A binder to this site on an IclR family transcriptional regulator from Rhodococcus faces a mixed chemical surface. The target's helices present nonpolar side chains, including Leu94, Leu98, Pro208, Met211 and Ala215, alongside charged ones such as Glu97, Arg204 and Asp205. The problem is to cover the former without stranding the latter away from water or a partner.

Target sequence: MSIAHGSDESVPSAVVDRVALVVGVFRDHTRLTLTEVSRLTGIPRTSTLRMIERLVRLGWLRRVDGGYELGPSLAEIGALALYRAGLDASVTSLLSELHHSTGHIVHMGVLDGRDVLYLHKVGGTSEHGIMTRAGSRVPARSSTIGKAILSAAGVAHRIGDRGVAFGSCPTGFSCIGARVGLLAGAEVGISVTAPSGDIRFDRRDAAPVRMAAAAIGQYLSTVAPPSPR

Starting nanobody: QVQLVETGGGLVQPGGSLKLSCAASGSISNAFAMGWYRQAPGKQRELVATMLGKHFTVSEDSVKGRFTISRDNAKNTVYLQMNSLKPEDTAVYYCNALYMRRGAQDYWGQGTQVTVSS

Predicted structure:
Amino acid sequence: MSIAHGSDESVPSAVVDRVALVVGVFRDHTRLTLTEVSRLTGIPRTSTLRMIERLVRLGWLRRVDGGYELGPSLAEIGALALYRAGLDASVTSLLSELHHSTGHIVHMGVLDGRDVLYLHKVGGTSEHGIMTRAGSRVPARSSTIGKAILSAAGVAHRIGDRGVAFGSCPTGFSCIGARVGLLAGAEVGISVTAPSGDIRFDRRDAAPVRMAAAAIGQYLSTVAPPSPR
Amino acid sequence: QVQLVETGGGLVQPGGSLKLSCAASGSISNAFAMGWYRQAPGKQRELVATMLGKHFTVSEDSVKGRFTISRDNAKNTVYLQMNSLKPEDTAVYYCNALYMRRGAQDYWGQGTQVTVSS
């Protein structure tokens, strides 16, 4: 029988890694049973149950009919993290104004490894059947946010010329993405999405998203949260 | 249809100041972006500073800290306060308003000349 290393003390890195796996499987699933969590994580069922019960007590998960869902303590921590990093009422108001002015779906996303993680969306999925939402991930190389961030690396640009990318999303949709800059040390971008007939891939139709991205980027570089007036 | 009229240009020595005004014939509170571009002889028109929505401003790095954009919605007027002027700021300055409903709709003023020379 092998002895685990490090006994005086602290075994918490292995536990923290397992907690991260358990919480992480809910990224792609709204509700999961104990058995499904054990299967998706590869953690034995009895260990999974102990961790889930603790996470429920902490409010990180919640028990619902038919399984478990992410809990309110994670929502609180996530909202505070985003707000304190600069995704505040001023930024979300500008994203809403971009949506209202263009009629297009607006996403804000962060580059995380090889993916873009969406942080904010304006414009409902019911409008066009677009299923993305805050918390969704897409491969960076196939998203206009990811393309815009990656193509802007290491190039000095005038305002309005910063990394813009054009692309086709699901069949019949077009996107224009633009790099914002850093949010809590991670690269961020925004995009507009609409049926392909409603967006042209030119300087005119790119201007609103490019200018909004530049404005948010400059705002984030100087941030103290603005007064609500 | 919105008409934009710039005033306040002129000749100024390096280090001096000017304040440009852009009076709009209609409401500017509904513009997505409103601000200033400039075009020096032989150059493409470039963005100088603009206001987006209610809370955001964007300025070119070369004018940051020296130029300040502001607006008065009651007078339908946008201002550009230009301080610490340099010869490279010499250009025609244009006011622009961008409205986005039913596609992007740009409105431009006639321009006002700013000349910075000793």

Residues are numbered sequentially along each chain, not by an antibody scheme. All structures are models, and all binding effects are predicted from them rather than measured. Each variant is made from and compared with the working design, the best so far.

## Variant 1: G53R and A104V

With G53R and A104V, the binder is predicted to grip the target better. In CDR2, Gly53 only grazes target Glu97, whereas arginine lies against it and forms a salt bridge. In CDR3, Val104 keeps alanine's backbone hydrogen bond to target Arg204 and extends its packing to Asp205 and Pro208. Either edit could supply the gain, and both enter the working design.

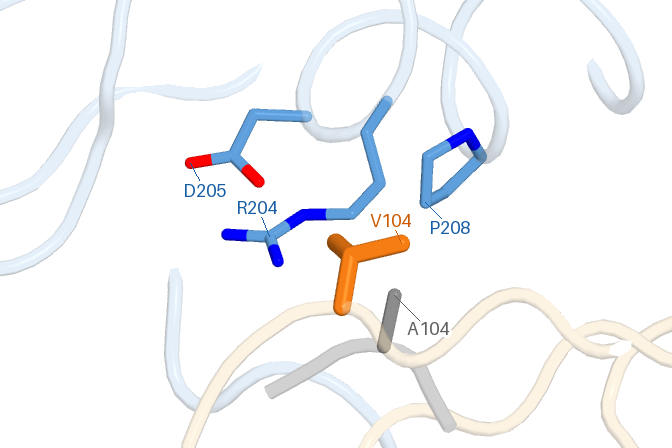
A104V beside target Arg204, Asp205 and Pro208, with the old side chain gray, the new one orange and target residues blue. These views use one predicted model apiece and draw its polar contacts as dashes; the text follows the consensus of the predictions, so the two can differ.

## Variant 2: F32L

F32L greatly weakens predicted binding. The CDR1 phenylalanine rests on target Leu98 and Pro208, and with leucine the binder cannot be placed reliably. A smaller, branched side chain probably cannot replace the ring's broad face. Phe32 stays.

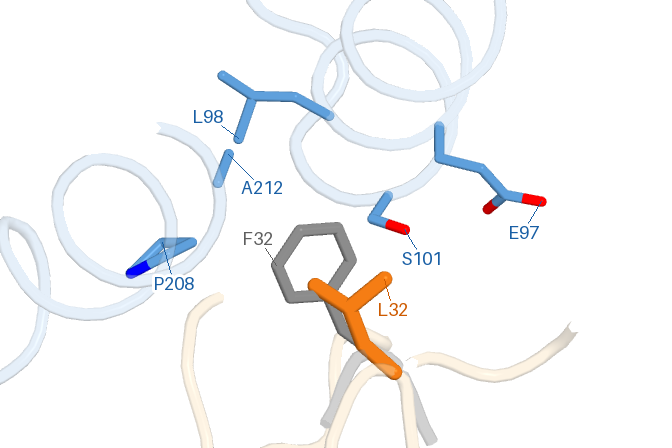
F32L near target Leu98, Pro208 and Ala212.

## Variant 3: R53Q and F56L

The R53Q and F56L variant's predicted affinity sinks far below that of the working design. Gln53 still touches target Glu97 but loses the salt bridge. Also in CDR2, Phe56 spans target Ser90, Leu94, Ala215 and Tyr219, while leucine reaches only Leu94 and Tyr219. Lost charge pairing and reduced coverage may both contribute, and neither edit is kept.

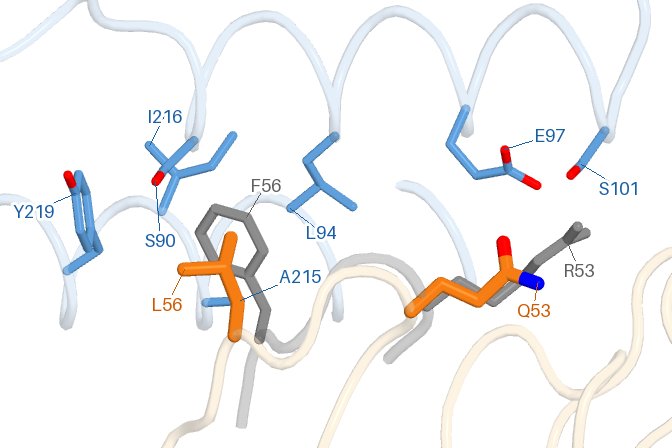
R53Q and F56L with target residues including Leu94, Glu97, Ala215 and Tyr219.

## Variant 4: F32M

With F32M, the modelled grip is far worse. The ring's packing against target Leu98 and Pro208 gives way to an uncertain binding arrangement. Flexible methionine fails as leucine does, suggesting that shape matters here beyond hydrophobicity. The edit is dropped.

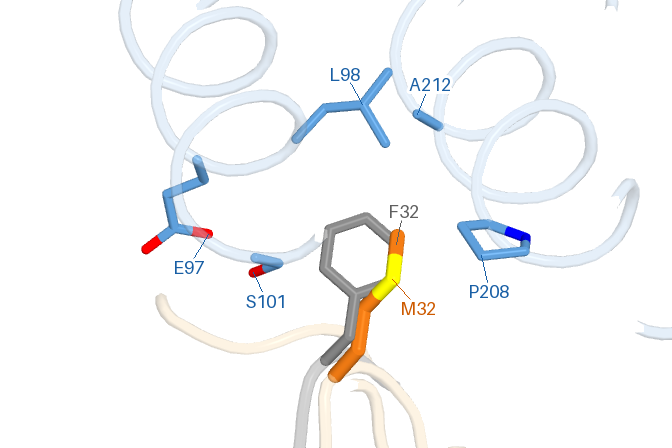
F32M near target Leu98, Pro208 and Ala212.

## Variant 5: L52R and D106E

L52R and D106E sharply weaken computed binding. Leu52 in CDR2 lies against target Leu94, Met211 and Ala215, and Asp106 in CDR3 touches target Arg204. The variant yields no dependable complex and is set aside. A charge on that nonpolar patch is a plausible cause, though the edits are not separated.

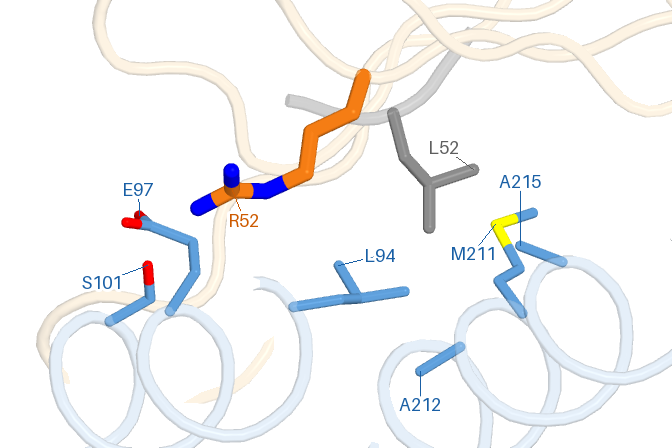
L52R, overlaid on the earlier design's pose, near target Leu94, Met211 and Ala215.

## Variant 6: L52D and L98M

With L52D and L98M, expected affinity falls far below the working design's. Aspartate brings charge to the same nonpolar patch, while methionine replaces the binder's own Leu98, a CDR3 contact for target Ala207 and Pro208. The new contacts are uncertain, but burying a carboxylate would probably be costly. Both leucines stay.

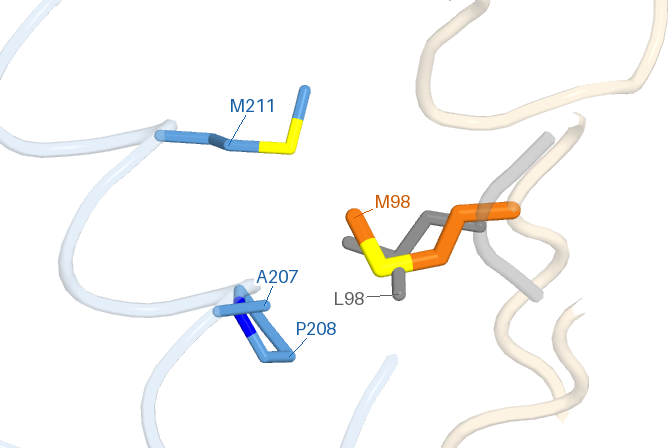
Binder edit L98M beside target Ala207, Pro208 and Met211.

## Variant 7: F32L and N96H

With F32L and N96H, the binder is predicted to hold far less well. Asn96 in CDR3 has no lasting target contact, and the variant has no trustworthy placement. Losing the Phe32 ring is damaging on its own, and histidine evidently fails to compensate. Neither edit is retained.

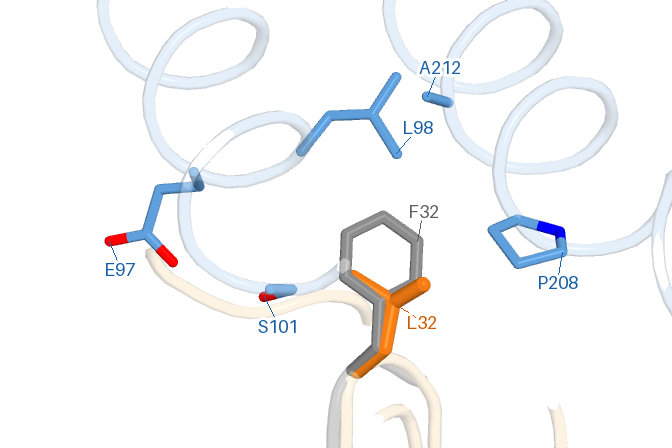
F32L with target residues including Leu98 and Pro208.

## Variant 8: N96Y

N96Y leaves predicted binding essentially unchanged. Tyrosine reaches target Met211, where asparagine has no steady contact, yet the added packing brings no clear benefit. The contacts do not explain why. The working design keeps Asn96.

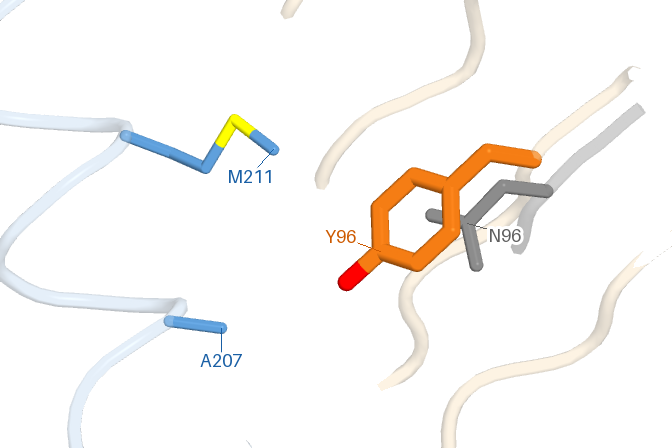
N96Y beside target Ala207 and Met211.

## Variant 9: L52G and T57I

The L52G and T57I variant's computed affinity drops far below the working design's. Glycine removes the side chain that covers target Leu94, Met211 and Ala215, while Thr57 in CDR2 only brushes target Gln218 before the change. No convincing complex emerges, and both edits are discarded. Lost leucine packing is the likelier cause, although T57I may contribute.

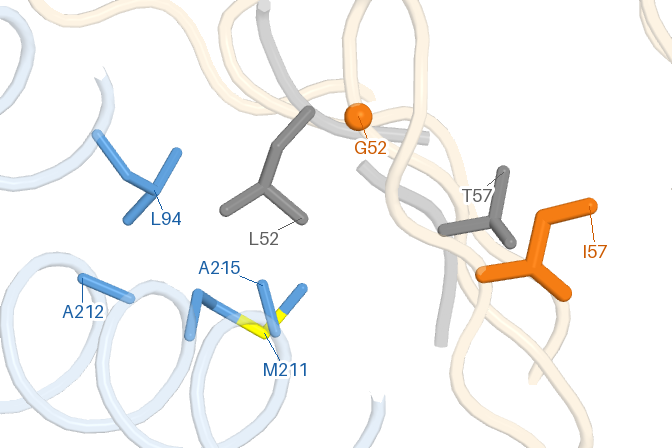
L52G and T57I with target Leu94, Met211, Ala212 and Ala215.

## Variant 10: F32R and S59V

With F32R and S59V, the predicted grip is much poorer, and the binding geometry is unresolved. Arginine puts a charge where the ring meets target Leu98 and Pro208. Ser59 in CDR2 makes a backbone hydrogen bond to target Gln218, which valine could in principle preserve, so suspicion falls mainly on the lost ring. Neither edit advances.

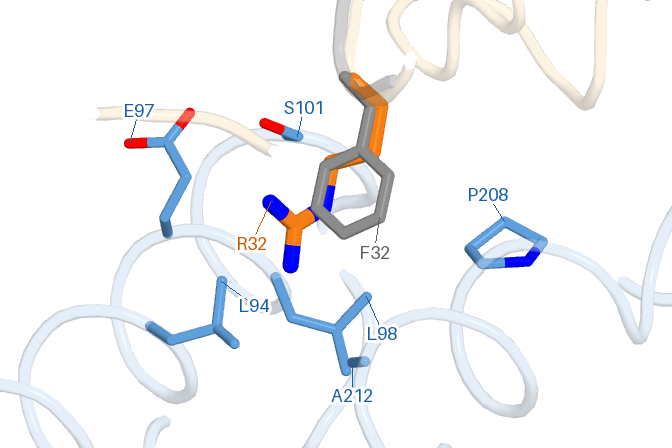
F32R, overlaid on the earlier design's pose, near target Leu94, Leu98 and Pro208.

## Variant 11: V58L

V58L strengthens predicted binding. This CDR2 position touches target Ala214, Ala215 and Gln218 both before and after, so the longer leucine may simply fit them better. Elsewhere, binder Ala33 and Thr50 pick up target Met211 and binder Lys54 reaches target Ser93, while binder residues 52, 98 and 104 shed some packing. Leu58 joins the working design.

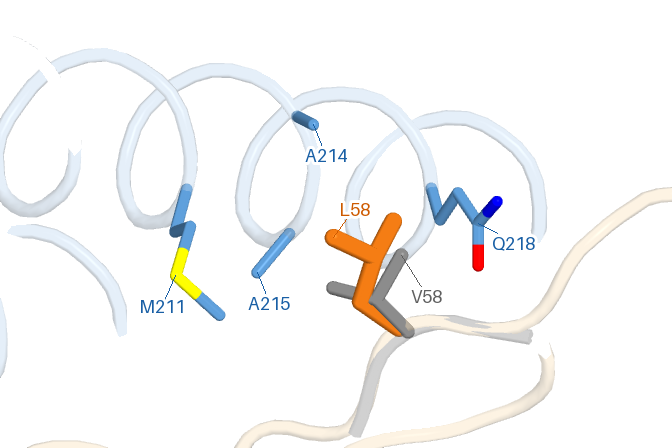
V58L beside target Met211, Ala214, Ala215 and Gln218.

## Variant 12: F56D

The F56D variant's modelled affinity sinks far below the working design's. Phe56 now covers target Ser90, Leu94, Ala215, Ile216 and Tyr219, whereas aspartate holds no stable contact and the binder shifts position. A short, charged side chain appears ill suited to this largely nonpolar surface. Phe56 stays.

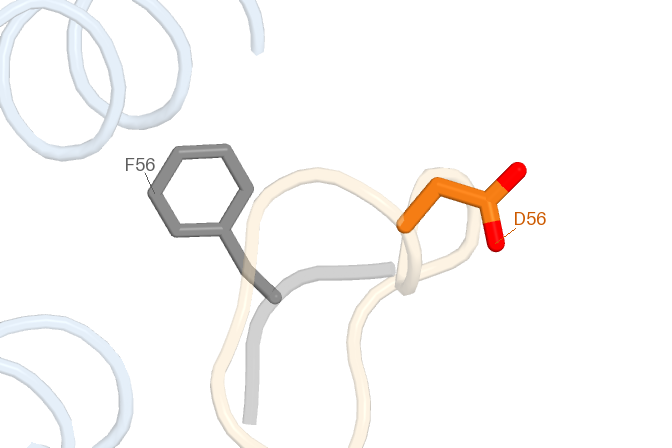
F56D with the old binder overlaid on the new pose and no target residue close enough to draw.

## Variant 13: T50S and M100A

With T50S and M100A, the binder is expected to grip better. In CDR2, serine only skims target Met211, against which threonine packs. In CDR3, Ala100 keeps target Ser101 and Thr102 but gives up methionine's contacts with target Leu98 and Pro208. Meanwhile, binder Leu98 and Val104 regain target Ala207 and Asp205, respectively. Less bulk may let neighbours settle, though neither edit can be credited alone. Both are carried forward.

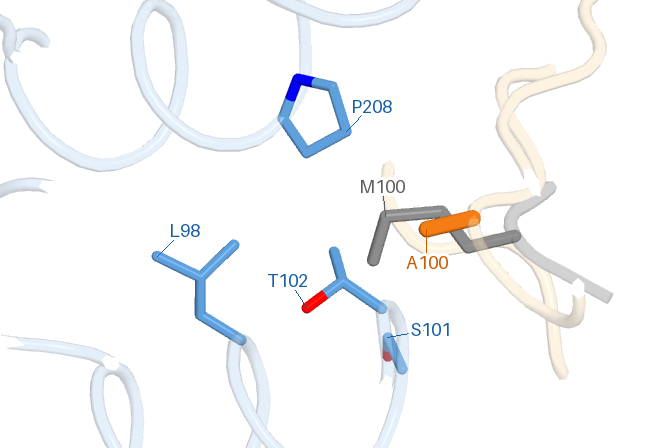
M100A beside target Leu98, Ser101, Thr102 and Pro208.

## Variant 14: V104A and D106E

V104A and D106E leave computed binding about the same. Ala104 keeps target Pro208 but exchanges valine's packing on Arg204 and Asp205 for a backbone hydrogen bond to Asp205. Glu106 moves the salt bridge from target Arg204 to Arg203. These exchanges may balance, and the working design is unchanged.

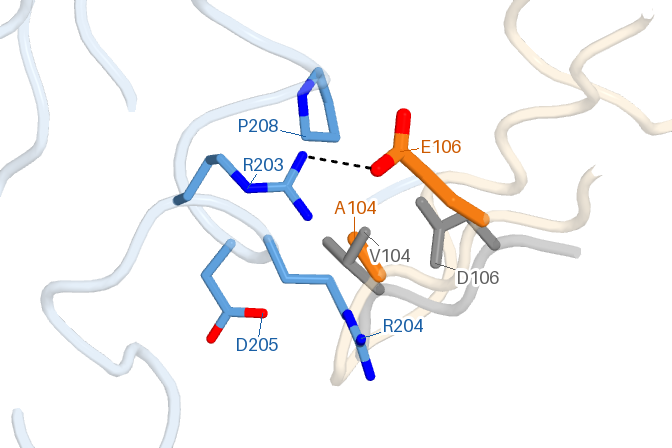
V104A and D106E with target Arg203, Arg204, Asp205 and Pro208.

## What the target wants

The best design carries T50S, G53R, V58L, M100A and A104V. It is predicted to bind far better than the starting nanobody, through a confidently modelled interface.

Final sequence: QVQLVETGGGLVQPGGSLKLSCAASGSISNAFAMGWYRQAPGKQRELVASMLRKHFTLSEDSVKGRFTISRDNAKNTVYLQMNSLKPEDTAVYYCNALYARRGVQDYWGQGTQVTVSS

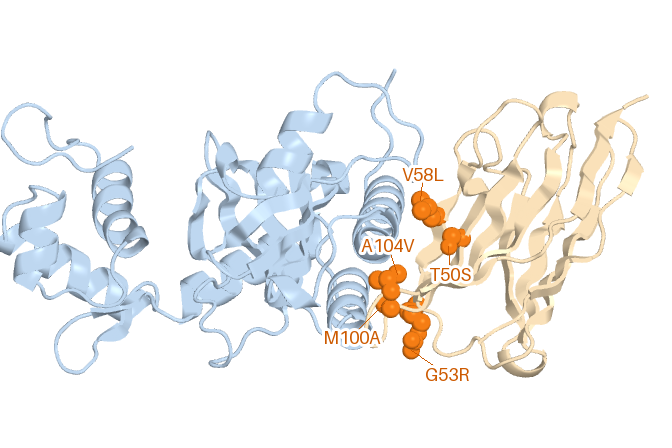
The final complex, with the target pale blue, the binder pale orange and side chains that differ from the start as orange spheres.

The predictions favor a nonpolar core built on the binder's two interface phenylalanines: Phe32 against target Leu98 and Pro208, and Phe56 against target Leu94, Ala215 and Tyr219. Leucines at binder positions 52 and 58 cover the target helix from Met211 to Gln218.

Around this core, they favor binder Arg53 opposite target Glu97, together with Val104, and small side chains at binder positions 50 and 100, although these preferences rest on paired edits. The best design also retains an acidic residue at 106, paired with a target arginine.

The edits to avoid are those that remove either ring, or put charge or glycine in place of Leu52. Every variant containing one has far weaker predicted binding.